User: A phenylalanine on one strand of a Caenorhabditis elegans C-type lectin sits against a 78-residue minibinder. What surrounds it?

Target: MYFKMYFSMFMTLCLFGHVEAKCLANTPPQETTSSSAGGCMETYTPECGNLTSLFDYEFLTLLTSEQDGCTVFSCPRGLRPLVHASFENTELPKPTDIIQDTFIIVARYSWGQVEDMLSQFGIECDGDKWKVTKYLLGIHYATPDKEFRNLGRDGSYDGMKTEVMQMTCSTAHLPGD

Starting binder: MEELFRRKSERIDGVSVLEEGDRYYFKLRTPYGEEVYFSVPKSKVEPFESLRDFVRKLRKAAERGELDIFLAFLKYLR

Modelled complex:
Amino acid sequence: MYFKMYFSMFMTLCLFGHVEAKCLANTPPQETTSSSAGGCMETYTPECGNLTSLFDYEFLTLLTSEQDGCTVFSCPRGLRPLVHASFENTELPKPTDIIQDTFIIVARYSWGQVEDMLSQFGIECDGDKWKVTKYLLGIHYATPDKEFRNLGRDGSYDGMKTEVMQMTCSTAHLPGD
Amino acid sequence: MEELFRRKSERIDGVSVLEEGDRYYFKLRTPYGEEVYFSVPKSKVEPFESLRDFVRKLRKAAERGELDIFLAFLKYLR
Repeated sequence: MYFKMYFSMFMTLCLFGHVEAKCLANTPPQETTSSSAGGCMETYTPECGNLTSLFDYEFLTLLTSEQDGCTVFSCPRGLRPLVHASFENTELPKPTDIIQDTFIIVARYSWGQVEDMLSQFGIECDGDKWKVTKYLLGIHYATPDKEFRNLGRDGSYDGMKTEVMQMTCSTAHLPGD
Repeated sequence: MEELFRRKSERIDGVSVLEEGDRYYFKLRTPYGEEVYFSVPKSKVEPFESLRDFVRKLRKAAERGELDIFLAFLKYLR
């Protein structure tokens, strides 16, 4: 009992805390109409709905800020943006040696600079689903021996579309429960 | 937390492991010199051949700078 509460509070406080949604991307999509080259990334369309509904709020490590008049989503220093996806909902070729259909797409760590996580994944609304279109570090998937393989680091997947199941920041310390 | 790890944990392949309730708690040092703490439900460890096998894979991921990827995969692992 005591250990469980202590560990839970420590992990929560270090990364995210129960600190309210002020760090959340719960901002209305007022900037979705700014689609010019210098405009803001779209986070709402009638067809795809609100992108932030796909954020993993259980580990609210996601930060929001303003950059050049746009809301920017980023991860705390030392963490990186992460997308959960499925080989059932992707244009990527499915490897033959997977243990599960889910796979991971990660972006670069933010060191000293806030980098917009949506632009790193090339997030766009396609049809009625939010899609990843950029794979800066490729993808990672699990094999039956519970090891990981990385594919597509060479940019060979760029432009192919993958449905977003969930977005979050990675946790070097806190997977989480 | 640190005090309990110091007094009660066991080392497996250089990782401090504490079993408490329905979870395992881990402490390890990353290749970048940081100490990291986290916990994993026992149900996510059970699919592995053993706790030692889980820790070996966990440490391998950490040494590659892929601990976050390893932990993310546990979310959907059966």

Reply: That residue, target F148, joins I104, H140 and Y141 in a patch under binder helix 4, flanked by the target's charged D56, R80, K146 and E147. All structures and binding effects here are computed, with nothing measured. Each candidate is compared with the template, the best binder so far.

User: What about E to K at position 2 with E to P at position 19?

Reply: Neither glutamate, in helix 1 and strand 2, has a steady target contact. Predicted affinity holds level, so the template stays. The pose shifts, but neither replacement engages the target.

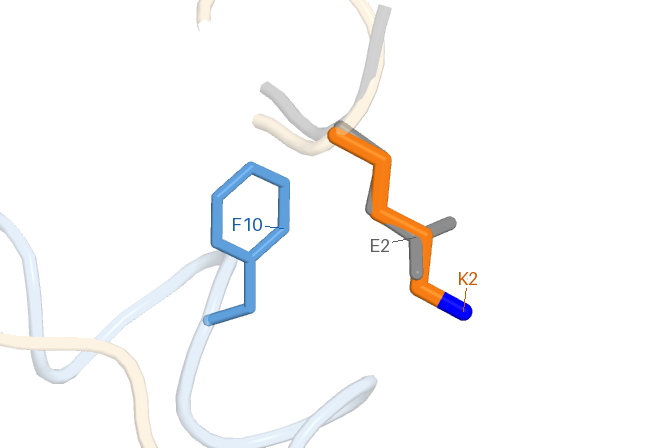
E to K at position 2 near target F10, with the old binder overlaid on the new pose, old side chain gray, new orange and target blue. In every panel, a dashed line is a polar contact in that particular model; the text goes by what most predictions agree on, which may be fewer bonds.

User: And L to Y at position 4 with R to Y at position 64?

Reply: Binder L4 in helix 1 has no lasting contact, while R64 in helix 3 grazes target F148. The pair is computed to be neutral and is dropped. The pose moves, but neither tyrosine finds a partner.

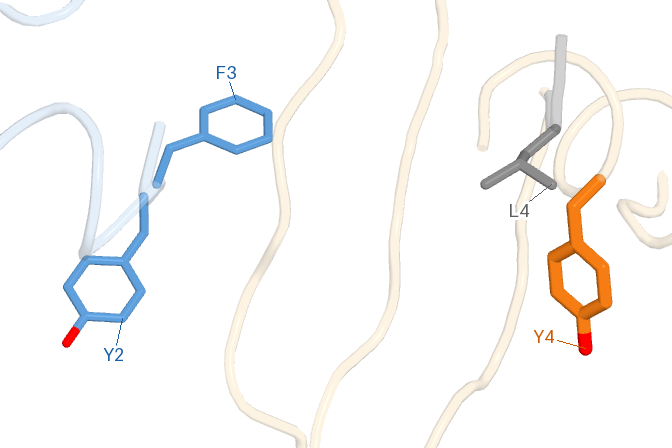
L to Y at position 4, with target Y2 and F3.

User: R to Y at position 56 and F to W at position 70?

Reply: Binder R56 in helix 3 has no steady partner, and F70 in helix 4 rests on target F148. Predicted affinity falls. Tryptophan still meets F148 and tyrosine stays free, but contacts with target K146, E147 and A172 are lost elsewhere. The larger ring may disturb the fit.

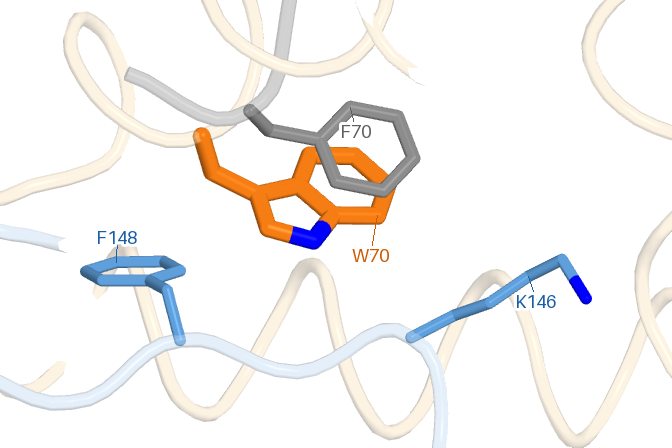
F to W at position 70, with target K146 and F148.

User: What about P to L at position 47 with F to L at position 73?

Reply: Binder P47 in helix 2 makes a backbone hydrogen bond to target K146. In helix 4, F73 covers target I104, H140, Y141, A142 and F148. The pair is predicted to stabilize the complex and enters the template.

Binder L47 keeps the bond, and L73 keeps most of the patch. In the shifted pose, binder R56 and E66 form salt bridges with target E147 and R153, respectively. A smaller hydrophobe may seat the helix better, though neither mutation is isolated.

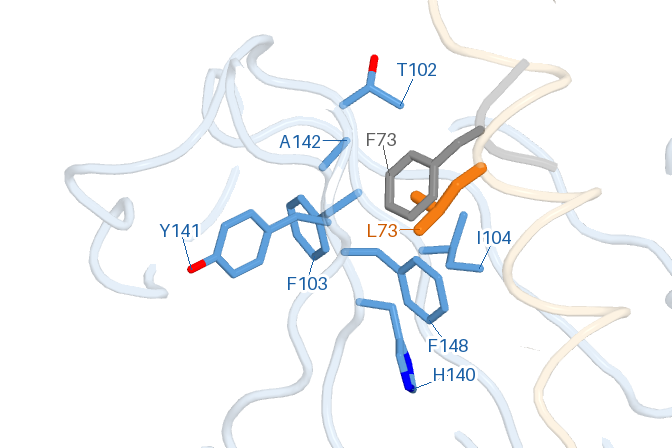
F to L at position 73, with target I104, H140, Y141 and F148.

User: E to K at position 2 with K to R at position 60?

Reply: Binder E2 is unengaged, and K60 in helix 3 pairs with target E147. Predicted affinity is about the same, so the template stands. Arginine preserves that bridge, probably because either positive charge serves, although binder R56 loses its own.

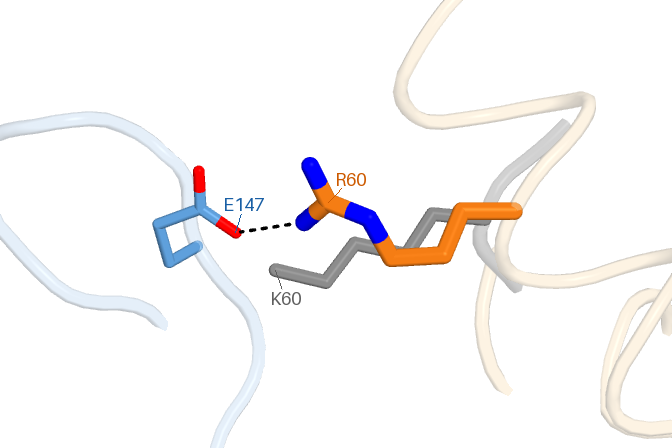
K to R at position 60, with target E147.

User: How about R to N at position 56 and E to N at position 66?

Reply: Binder R56 bridges to target E147, and E66, in helix 4, to target R153. The result is a predicted loss. The pose shifts, leaving binder N56 without a partner and N66 just brushing target R80. Neutral amides cannot form salt bridges, a likely cause.

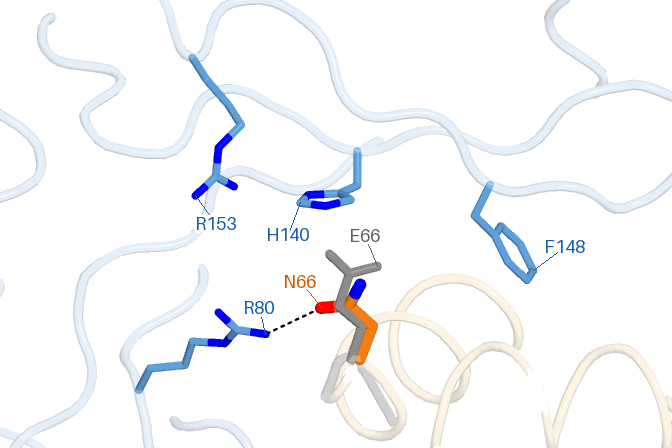
E to N at position 66, with target R80, H140, F148 and R153.

User: Y to Q at position 76 with L to W at position 77?

Reply: Binder Y76 in helix 4 lies against target H84, T102 and I104 and hydrogen-bonds to Q166. In the following loop, L77 touches target K146. This candidate is computed to be unfavorable. Glutamine retains only target H84 and T102, while tryptophan reaches I99, Q100, A142 and K146. That extra packing may not repay losing the tyrosine ring and the bridges from binder R56 and E66.

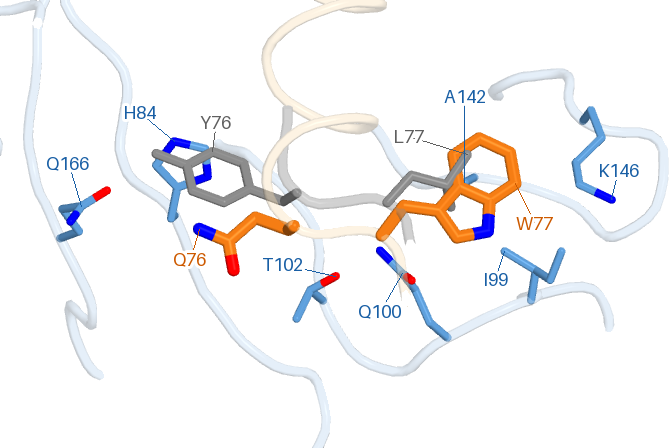
Y to Q at position 76 and L to W at position 77, with target H84, Q100, T102 and K146.

User: And Y to S at position 32 with K to R at position 75?

Reply: Binder loop residue Y32 skims target P175 and G176, and K75 in helix 4 pairs with target D56. No real change is predicted, and the template stays. Serine has no steady contact, while arginine keeps the bridge and adds target F59. Retaining the charge seems sufficient.

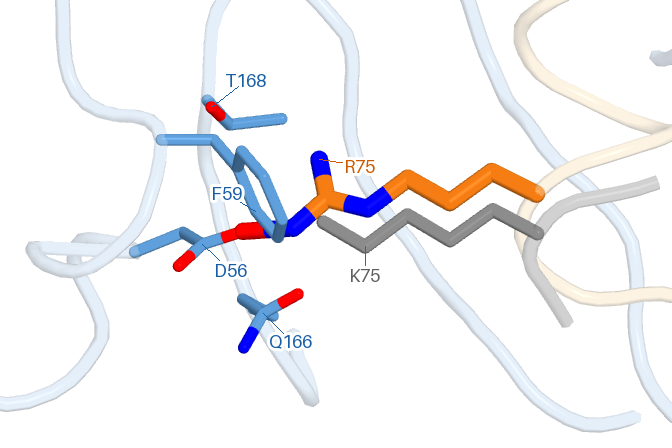
K to R at position 75, with target D56 and F59.

User: A to I at position 61 and L to T at position 73?

Reply: Binder A61 in helix 3 lacks a steady contact, while L73 sits on target I104, H140, Y141 and F148. These mutations are predicted to destabilize the complex. Isoleucine reaches target F148, but threonine gives up I104 and H140. It is plausibly too short and polar for this patch.

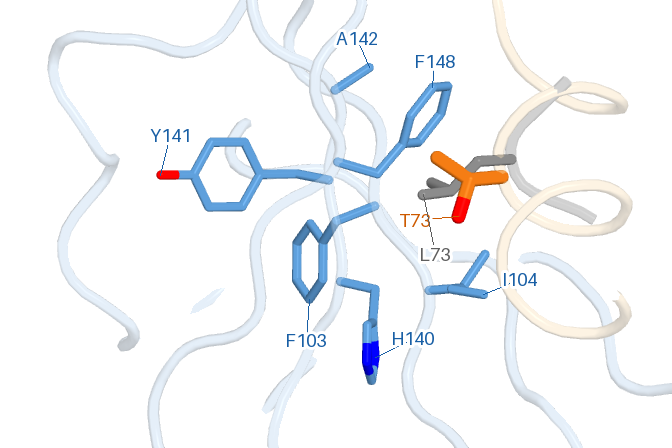
L to T at position 73, with target I104, H140, Y141 and F148.

User: What about E to K at position 2 with L to A at position 58?

Reply: Neither binder E2 nor L58, in helix 3, steadily touches the target. Predicted affinity rises, and this becomes the template. Neither replacement makes contact either, but binder L73 gains target F103, and binder L77 moves from target K146 to A142 and F148. Earlier neutral candidates carrying K2 point toward an indirect effect of alanine, though the contacts do not explain how.

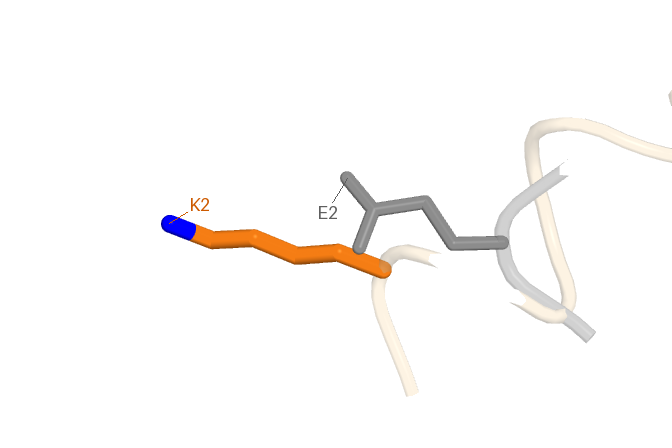
E to K at position 2, with no target residue near enough to draw.

User: P to A at position 41 with L to F at position 77?

Reply: Binder P41 in strand 4 lies against target L174 and G176, and binder L77 against target A142 and F148. A loss is predicted. Alanine lets go of the target loop, while phenylalanine meets target A142, K146 and E147. The pose shifts and binder K75 loses its bridge, so either mutation could be unseating the binder.

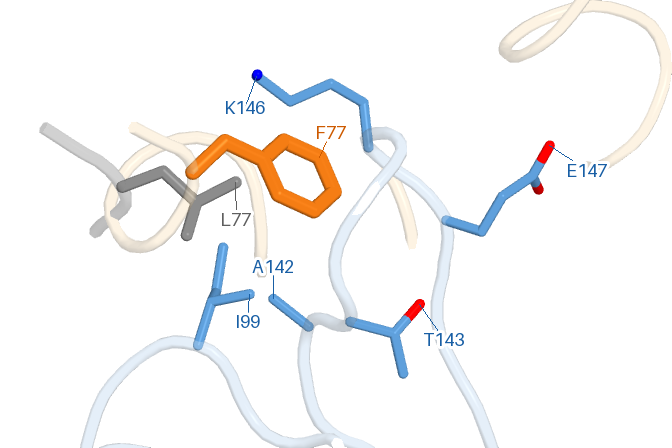
L to F at position 77, with target A142, K146 and E147 and the old binder overlaid on the new pose.

User: How about D to M at position 68 and L to V at position 74?

Reply: Both lie in helix 4. Binder D68 forms a salt bridge with target R80 and a hydrogen bond with Y109, while binder L74 touches target L174. Predicted affinity falls sharply. In a shifted pose, methionine contacts target L79, Y109, S170 and H173, and valine meets F148. Nonpolar packing probably cannot replace the aspartate's polar bonds.

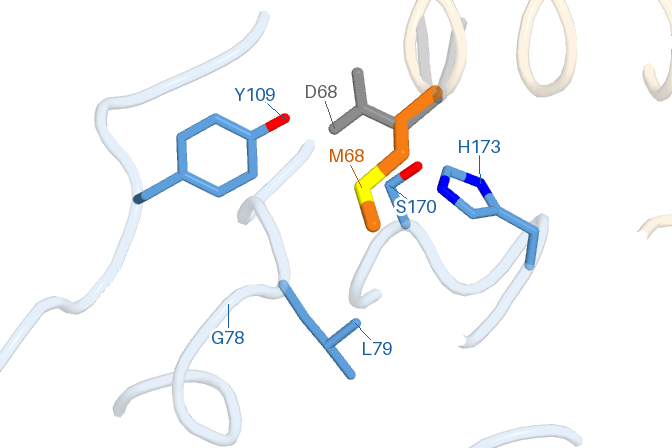
D to M at position 68, with target L79, Y109, S170 and H173 and the old binder overlaid on the new pose.

User: D to N at position 68 with R to L at position 78?

Reply: Binder D68 holds target R80 and Y109, and the terminal R78 makes a backbone hydrogen bond to target Q100. The pair is computed to be strongly unfavorable. The pose shifts and both hydrogen bonds survive, but the R80 bridge disappears. Since asparagine is close to aspartate in shape, the missing charge is the likely cause.

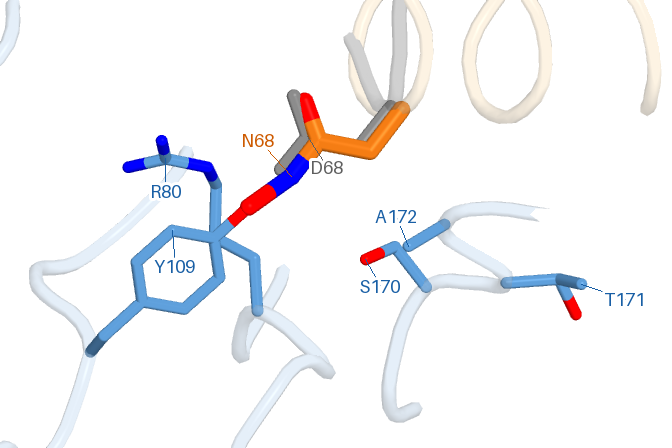
D to N at position 68, with target R80, Y109 and S170.

User: And R to D at position 56 with F to I at position 70?

Reply: Binder R56 pairs with target E147, and binder F70 leans on target F148. This candidate is predicted to destabilize the complex. Isoleucine still touches F148 as the pose moves, but target E147 loses its bridges to binder positions 56 and 60. The new aspartate may repel it.

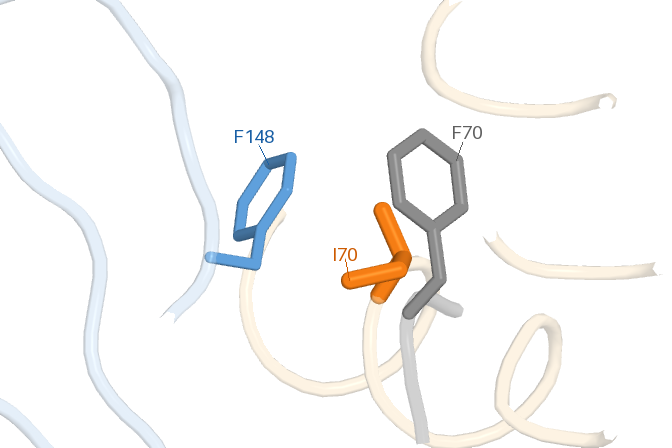
F to I at position 70, with target F148.

User: K to F at position 44 with D to E at position 68?

Reply: Binder K44 in helix 2 has no steady partner, while D68 engages target R80 and Y109. The predicted loss is large. Phenylalanine stays free, and glutamate bonds to target Y109 and touches S170 but misses the R80 bridge. With the charge unchanged, its extra length probably misplaces the carboxylate.

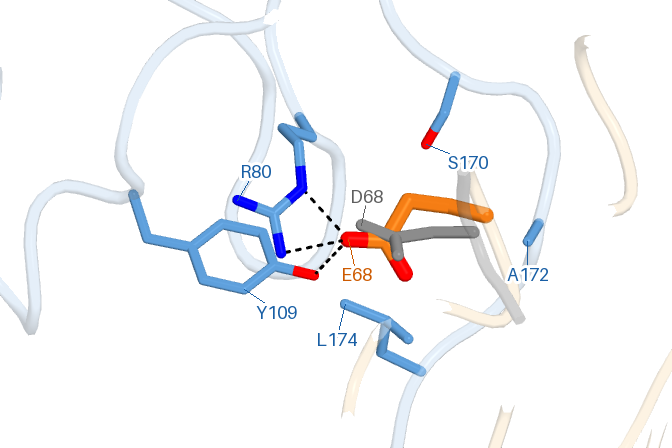
D to E at position 68, with target R80, Y109 and S170.

User: Which design comes out best?

Reply: The template carrying E to K at position 2, P to L at position 47, L to A at position 58 and F to L at position 73. It shows a large predicted gain over the start, with a confidently modelled interface.

Final binder: MKELFRRKSERIDGVSVLEEGDRYYFKLRTPYGEEVYFSVPKSKVELFESLRDFVRKARKAAERGELDIFLALLKYLR

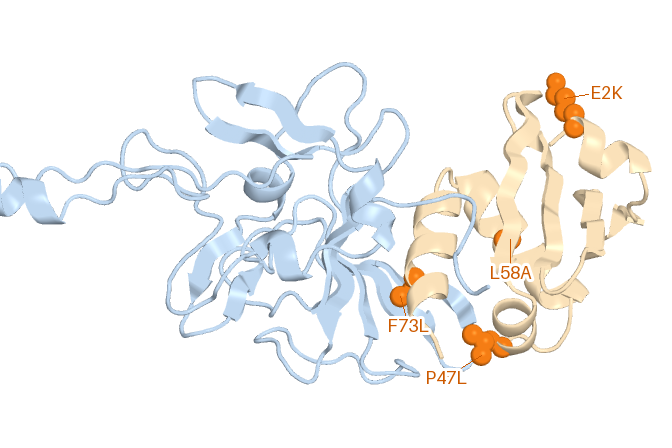
The final complex, target pale blue and binder pale orange, with side chains that differ from the start as orange spheres.

User: What does this target want from a binder?

Reply: The predictions favor aspartate at binder position 68, facing target R80 and Y109, and a medium hydrophobe, leucine, at position 73 on the patch around target F148. They also favor keeping binder F70, Y76 and L77 as nearby packing residues.

Positive side chains suit binder positions 56 and 60 opposite target E147, and position 75 opposite target D56. Lysine or arginine appears to serve at 60 and 75. Along binder strand 4, S39 supplies backbone hydrogen bonds and P41 supplies packing to the target loop around L174.

The predictions argue most strongly against changing the charge or length of binder D68. They also discourage removing salt bridges, putting a small polar residue at 73, or placing bulky aromatics at 77. Because the mutations come in pairs, each single-position preference remains an inference.